# Fitting a minibinder to a nucleotidyltransferase domain

The target is a nucleotidyltransferase domain-containing protein from Bacteroidota, and the sequence used may represent just one domain. The binding site consists of short helical stretches and neighbouring loops, with exposed aromatic, aliphatic and charged side chains. An 89-residue minibinder meets it mainly through beta strands.

Target sequence: MLIRPKDREKLIELISANIPEPVEVWAYGSRVNGAAHEASDIDLVIRSKDLRPVDWKAFTTLQQQIKDSNIPVLVDIKDWALLPATFHTEIKKQYEVFFSTLHPSPTEISRTGNIR

Starting binder: MKIYNVKVELLTDDGTYILTITAIRDGNESSATVESDSPDLEGRAEVLIDKDRDFFVSAQGSVKGEDFWVAAFELPDEGDYTVTVDLTQ

Predicted complex (target, then binder):
């Protein structure tokens, strides 16, 4: 997907800081289907492991922190569990995994910081 | 401008709680606000316009520490709606 590296890093930072439960974030829309330019919106959807909504206060804080960031385009992040079925169908036609904590990597799993 | 009033009735063992959503649509712009009938109930609502036509609302919240959600449903016409969430055992 077309995105500035620092915007990607900021989004991953904000999502990780606010959503501690296992999630997979999908990107969809113009930045995934080849229709994007640099000013295009960034469309994200967050999907929890069991496909239930993430903690709603945390999600609200995340949305506000993204809005308050210095990312120069609109970032629209939604919760998969709260979308209509027609949205699920459309997103599944063309998406890209943006970020995932569903399967922590061996280098990130640490009982005491020692699992590599 | 169109106005949609949605009452989310939460049925609990302790009684019924009401989250009232006022959703507003003006063309492709939309918003929602919520009001709870109890300090034990808090929530938020989000609205969505699909393909410049269909209007949806969803809600999430907590009542006495128990989380609830309402997956998005369509609001085809302005006016009043009621949704019931059964949180009883």
């Amino acid at each position: 997907m077309l995105i500035r590296p620092k915007d990607r890093e900021k989004l991953i930072e904000l999502i990780s800081a606010n959503i501690p439960e296992p999630v997979e974030v999908w990107a969809y829309g113009s930045r995934v289907n080849g229709a994007a330019h640099e000013a295009s919106d960034i469309d994200l959807v967050i999907r929890s492991k069991d496909l239930r909504p993430v903690d709603w206060k945390a999600f609200t804080t995340l949305q506000q922190q993204i809005k308050d960031s210095n990312i120069p385009v609109l970032v629209d992040i939604k919760d998969w569990a709260l979308l209509p079925a027609t949205f699920h169908t459309e997103i599944k036609k063309q998406y890209e995994v943006f970020f995932s904590t569903l399967h922590p990597s061996p280098t990130e799993i640490s009982r005491t910081g020692n699992i590599r | 401008m169109k106005i949609y009033n949605v009452k989310v009735e939460l049925l609990t063992d302790d009684g019924t709680y009401i989250l009232t959503i006022t959703a507003i649509r003006d063309g492709n712009e939309s918003s929602a606000t919520v009001e709870s009938d109890s300090p034990d109930l808090e929530g938020r609502a989000e609205v969505l316009i699909d393909k410049d036509r269909d209007f949806f609302v969803s809600a999430q919240g907590s009542v006495k520490g128990e989380d609830f959600w309402v997956a998005a449903f369509e609001l085809p016409d302005e006016g009043d709606y009621t949704v019931t969430v059964d949180l009883t055992q």

All structures and outcomes here come from computational prediction, and real binding may differ. Each round makes replacements in the current lead, the best binder so far, and is compared with it.

## Round 1: R44Y and A59L

The binder's Arg44, on strand 4, packs against the target's Trp56 and hydrogen bonds to its Thr60 and Gln63. Ala59, on strand 5, only grazes the target's Leu82. The double replacement ranks far worse.

Tyr44 keeps contact with all of arginine's partners, though no longer hydrogen bonding to Thr60, while Leu59 has no consistent partner. The binder's Ser62 also loses its hydrogen bond to Trp56. Added bulk may shift the sheet, but either replacement could be responsible.

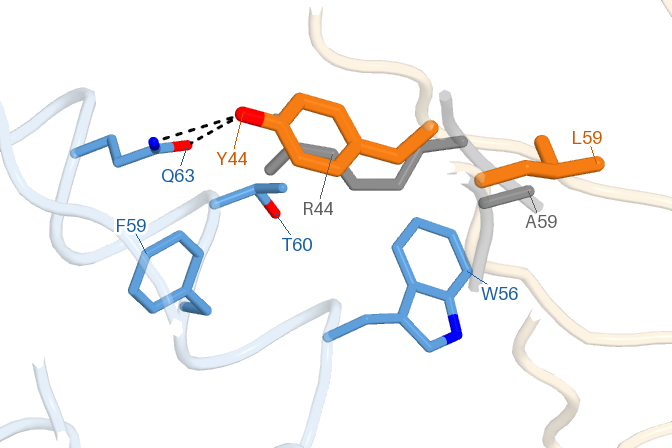
R44Y and A59L with target Trp56, Phe59, Thr60 and Gln63, showing old side chains in gray, new ones in orange and target residues in blue. Each close-up shows one of several predicted models, with close polar atoms joined by dashes; the description keeps to bonds found in a majority of the models.

## Round 2: G61R

Gly61, on binder strand 5, lightly touches the target's Trp56. Arginine here brings a large predicted loss, and the binder can no longer be placed reliably. A long, charged side chain may not fit where glycine has only a hydrogen.

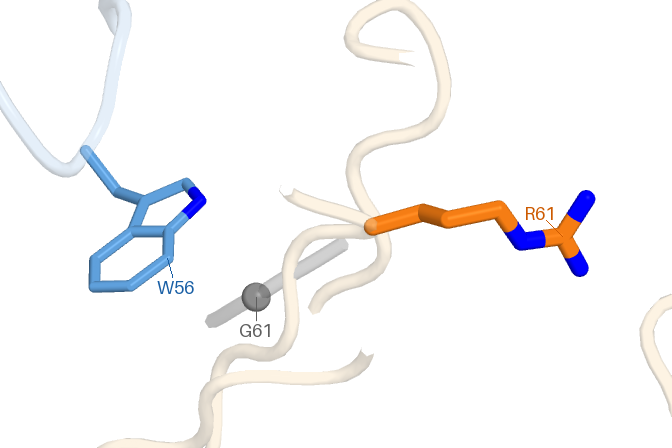
G61R near target Trp56, laid onto the earlier design's pose.

## Round 3: G61Q

The same glycine beside the target's Trp56 becomes a neutral glutamine. This too ranks far worse, with an uncertain binding position. Charge alone therefore cannot explain the previous round, and lack of room seems likelier.

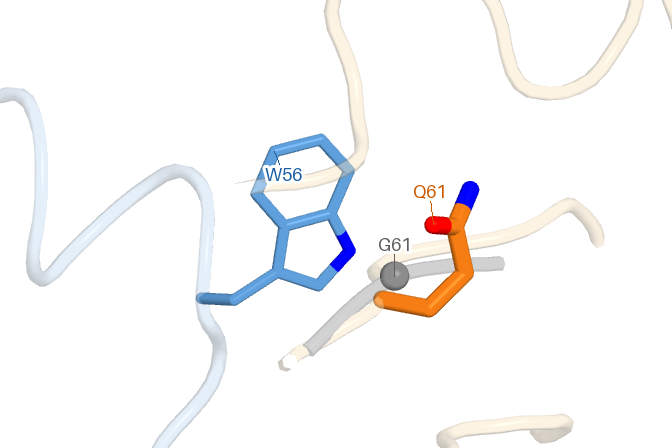
G61Q near target Trp56, laid onto the earlier design's pose.

## Round 4: D50S and Q60L

The binder's Asp50 rests against the target's Phe87, and its Gln60 against Trp56 and Leu82. The ranking is essentially unchanged, so the current lead stays.

Ser50 and Leu60 preserve those contacts, and the binder's Phe56 now reaches Phe87. Packing may matter more than polarity at these positions, although opposing effects could cancel.

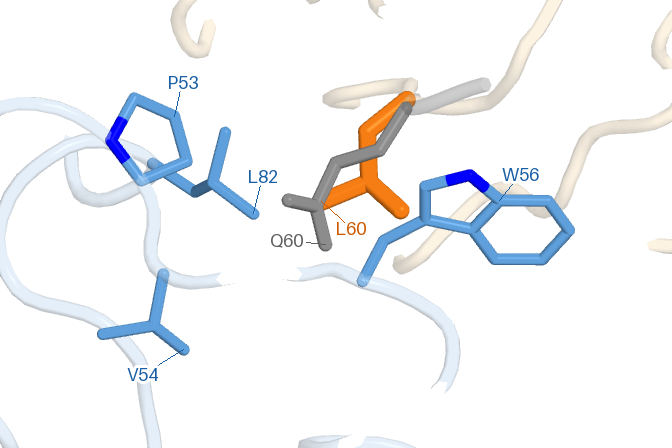
Q60L with target Pro53, Val54, Trp56 and Leu82.

## Round 5: E46M and G61N

Binder Glu46 hydrogen bonds to the target's Gln63, and Gly61 skims its Trp56. The variant is predicted to bind far worse, and no dependable complex emerges. Filling position 61 could account for this, leaving the effect of methionine unknown.

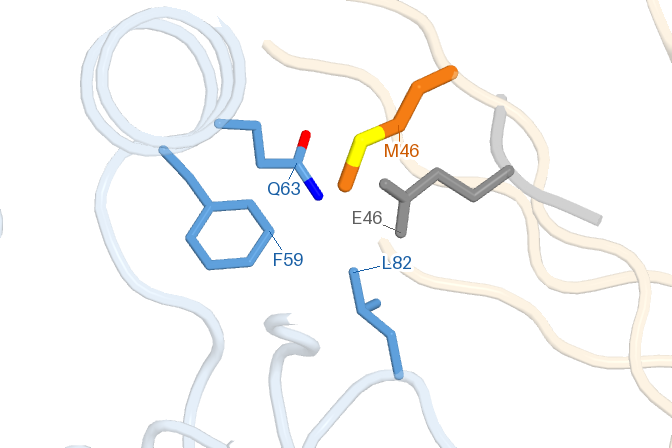
E46M with target Phe59, Gln63 and Leu82, laid onto the earlier design's pose.

## Round 6: G43L

Gly43, on binder strand 4, makes only glancing contact with the target's Trp56. Leucine produces a large predicted loss and leaves the binder's placement unresolved. Side chains alternate sides along a strand, and both neighbours face the target, so leucine probably points inward and crowds the binder's core.

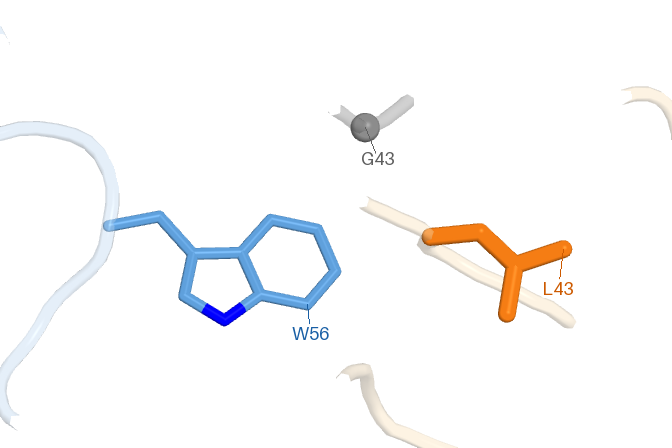
G43L near target Trp56.

## Round 7: R44Q

Binder Arg44 lies against the target's Trp56 while hydrogen bonding to Thr60 and Gln63. Glutamine ranks about the same and is not carried forward. It keeps the tryptophan packing without the hydrogen bonds, suggesting that those bonds contribute little overall.

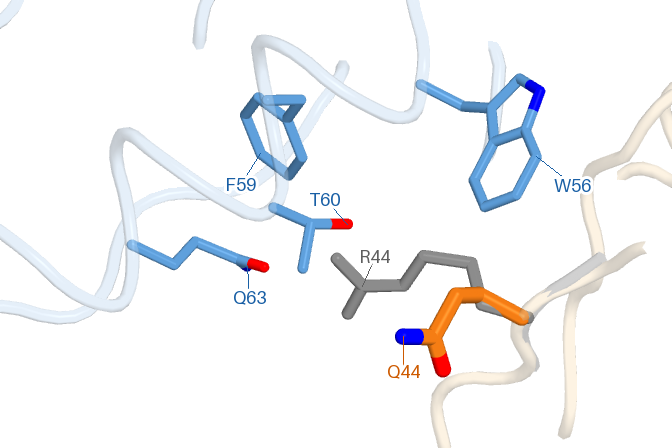
R44Q with target Trp56, Phe59, Thr60 and Gln63.

## Round 8: L48M and G61A

The binder's Leu48 covers the target's Pro84 and Phe87, while Gly61 brushes Trp56. Together the replacements rank far worse, with no trustworthy binding arrangement. Even a methyl group may be too much at position 61, although methionine's share is not isolated.

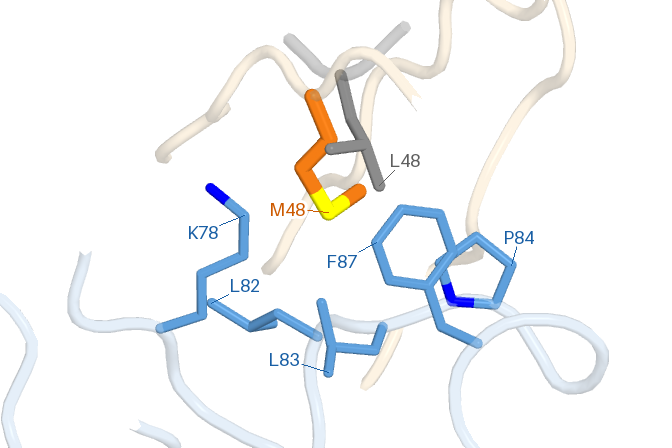
L48M with target Lys78, Leu82, Leu83, Pro84 and Phe87.

## Round 9: E42S

Binder Glu42 packs against the target's Trp56 and forms a salt bridge with its Lys57. Serine gives a predicted loss.

Ser42 makes no lasting target contact. The binder's Arg44 also loses its hydrogen bonds, and its Gln60 leaves the target's Leu82. Glutamate's reach and negative charge apparently steady this edge of the interface.

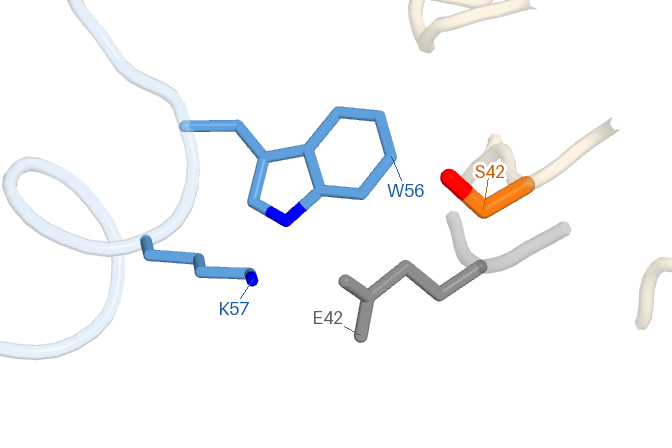
E42S with target Trp56 and Lys57.

## Round 10: R44L and D67Q

Binder Arg44 contacts the target's Trp56, Thr60 and Gln63. Asp67, on strand 6, sits near the target's similarly charged Asp55. The pair ranks far worse, and the binder finds no reliable position. Without a dependable structure, this round cannot assign the loss to either replacement.

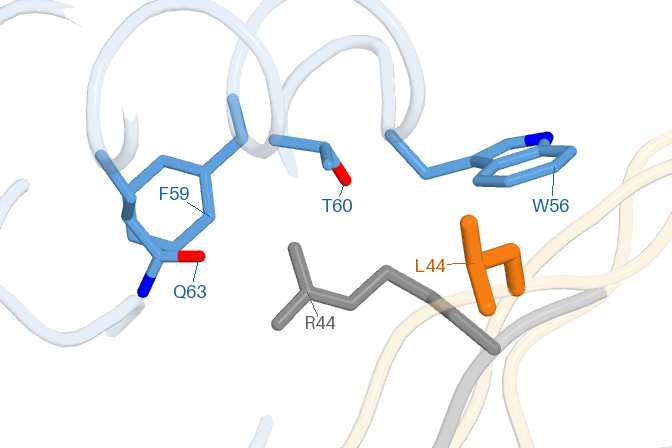
R44L with target Trp56, Phe59, Thr60 and Gln63, laid onto the earlier design's pose.

## Round 11: D50N and A72L

Binder Asp50 touches the target's Phe87. Ala72, in a binder loop, shares a backbone hydrogen bond with the target's Leu82 and nestles against Leu83 and Pro84. Binding is predicted to be worse.

Asn50 retains its contact, but Leu72 disengages, and the binder's Trp69 loses the target's Arg52. A loop displaced by leucine is the likelier cause.

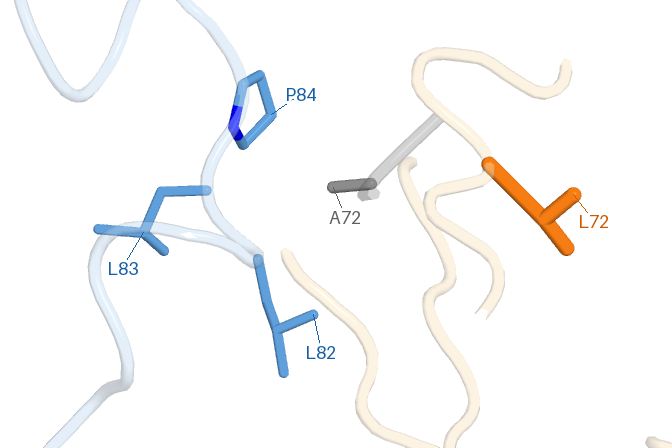
A72L with target Leu82, Leu83 and Pro84.

## Round 12: A72V

Binder Ala72, tucked against the target's Leu82, Leu83 and Pro84, now changes alone. The result is a large predicted loss, with the complex left uncertain. Space appears tight, and valine's branching next to the backbone may be especially awkward.

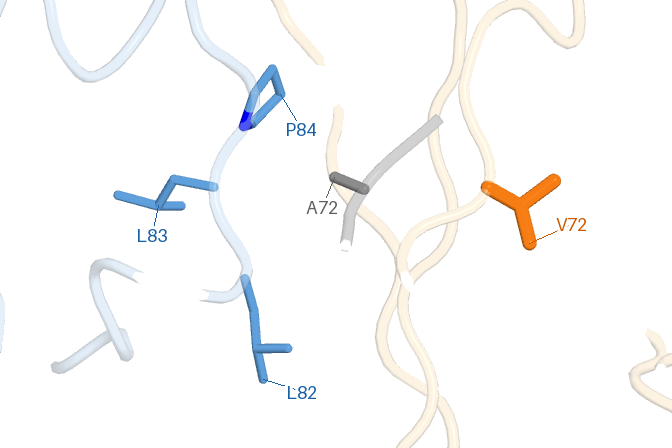
A72V with target Leu82, Leu83 and Pro84, laid onto the earlier design's pose.

## Round 13: L48A

This replacement shortens binder Leu48, which lies across the target's Pro84 and Phe87. It ranks worse. Ala48 still touches Phe87, as the binder's Phe56 now does, but misses Pro84. The smaller side chain probably leaves this hydrophobic patch underfilled.

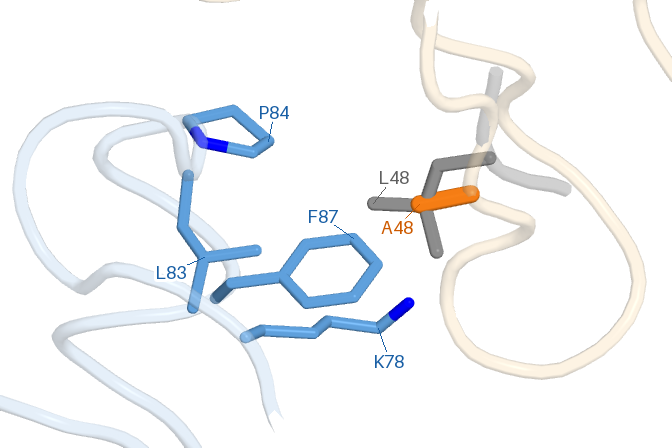
L48A with target Lys78, Leu83, Pro84 and Phe87.

## Round 14: G43I

Isoleucine takes the place of binder Gly43, at the fringe of the target's Trp56. The design ranks far worse and cannot be positioned with confidence. Isoleucine normally suits strands, so crowding is again the more plausible explanation.

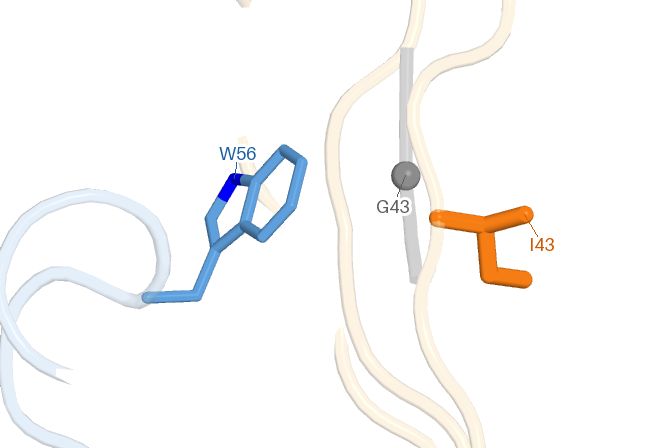
G43I near target Trp56.

## Round 15: D67Q

Binder Asp67, close to the target's Asp55, is now replaced on its own. The variant is predicted to bind better and becomes the current lead.

Gln67 hydrogen bonds to the backbone of the target's Val54 and Trp56 and packs against that tryptophan. The neutral amide probably helps both by removing repulsion and by donating hydrogen bonds. This also implicates R44L in the loss of round 10.

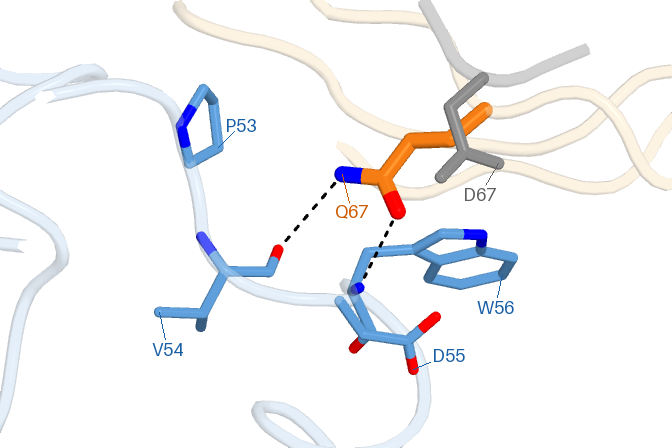
D67Q with target Pro53, Val54, Asp55 and Trp56.

## Round 16: Q67F

The binder's new Gln67 engages the target's Trp56 and the backbone around it. Phenylalanine ranks far worse, so glutamine stays.

Phe67 packs against the target's Pro53 instead, and the binder's Ser62 and Ala72 lose their hydrogen bonds to Trp56 and Leu82. The ring cannot replace the amide's bonds, and its bulk may shift the binder.

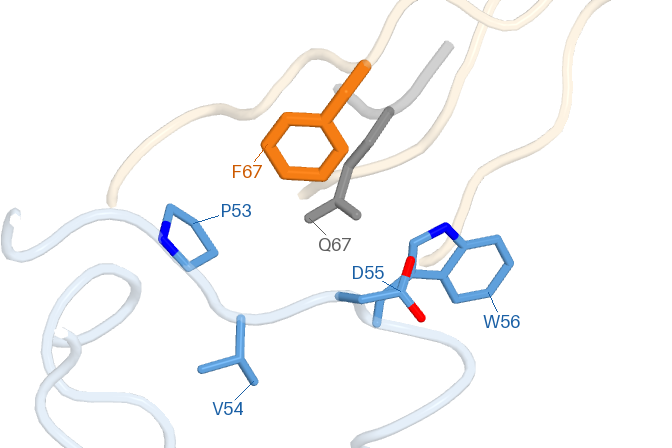
Q67F with target Pro53, Val54, Asp55 and Trp56.

## Round 17: L48Y and A71Y

Binder Leu48 sits on the target's Pro84 and Phe87, while loop residue Ala71 scarcely reaches Ala81 and Leu82. The pair yields a predicted gain, and both replacements join the current lead.

Tyr48 keeps leucine's contacts, adds the target's Lys78 and Leu83, and hydrogen bonds to the Leu82 backbone. Tyr71 packs against the target's Pro53 and Ala81. The broader coverage seems to outweigh lost contacts, including binder Ala72's backbone hydrogen bond, though neither tyrosine can be credited separately.

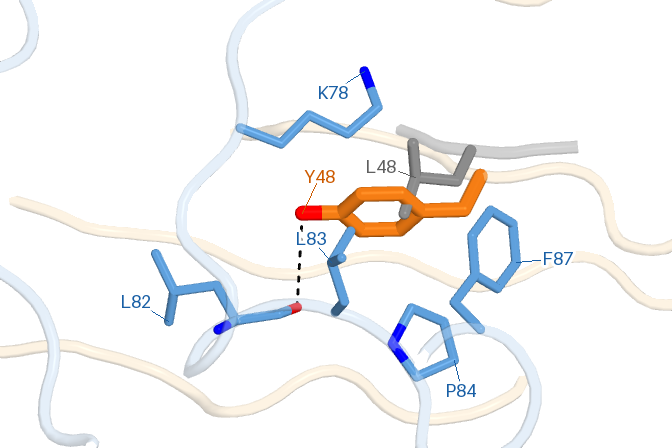
L48Y with target Lys78, Leu82, Leu83, Pro84 and Phe87.

## Round 18: G43F and R44V

Binder Gly43 grazes the target's Trp56, while Arg44 packs against it and hydrogen bonds to Gln63. A large predicted loss follows, with no credible placement of the binder. Earlier rounds cast suspicion on both bulk at position 43 and a branched aliphatic residue at 44.

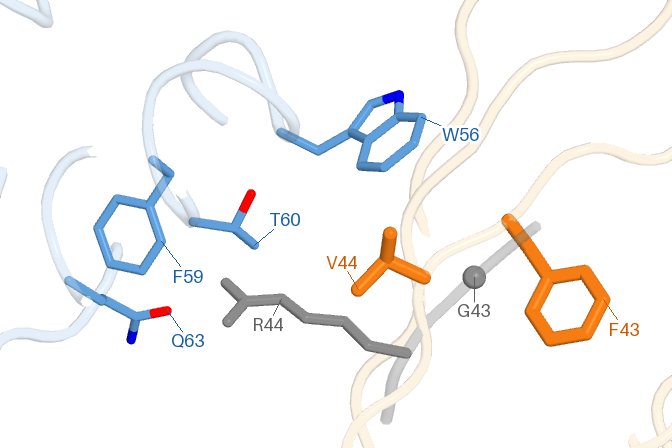
R44V and G43F with target Trp56, Phe59, Thr60 and Gln63.

## Round 19: S30A

Ser30, on binder strand 3, has no persistent target contact. Alanine ranks better and enters the current lead.

Ala30 also stays clear of the target. Elsewhere, binder Asp50 gains packing against the target's Thr86, while binder Lys51 loses a salt bridge to Glu90. These contacts do not clearly explain the gain, which may arise within the binder's fold.

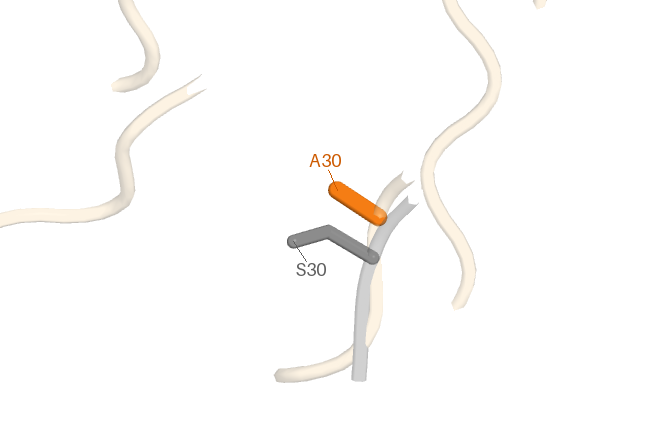
S30A, with no target residue close enough to be drawn.

## What the target asks of a binder

The best design carries S30A, L48Y, D67Q and A71Y. It ranks far better than the start, and its interface is predicted with confidence.

Final binder: MKIYNVKVELLTDDGTYILTITAIRDGNEASATVESDSPDLEGRAEVYIDKDRDFFVSAQGSVKGEQFWVYAFELPDEGDYTVTVDLTQ

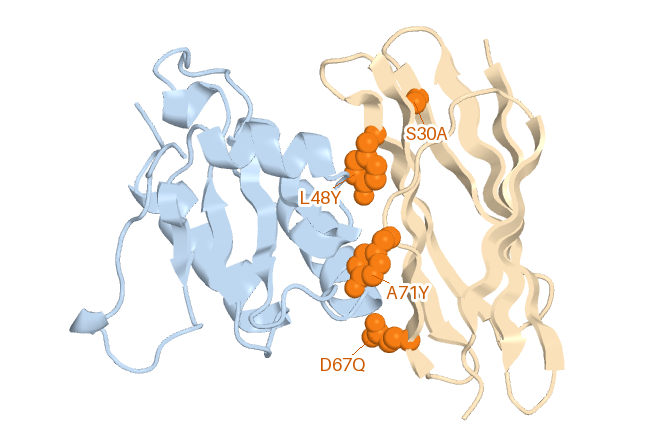
The final complex, with the target pale blue, the binder pale orange and side chains that differ from the start as orange spheres.

The predictions favor a binder that surrounds the target's Trp56, using binder positions 42, 44, 60, 62 and 67. Glutamate suits position 42, opposite the target's Lys57, and glutamine suits 67, beside its Asp55. Position 44 accepts arginine or glutamine, while 60 appears to tolerate leucine as well as glutamine.

Across the target's Ala81 to Phe87, the predictions favor broad packing, supplied by binder Tyr48 and Tyr71 together, with a small alanine at 72. Away from the interface, alanine is preferred to serine at binder position 30.

They disfavor shortening binder residues 42 or 48, enlarging 72, placing aspartate or phenylalanine at 67, and probably branched aliphatic residues at 44. Most consistently, they favor keeping binder Gly43 and Gly61: although these hardly touch the target at the start, every variant that replaces either ranks far worse.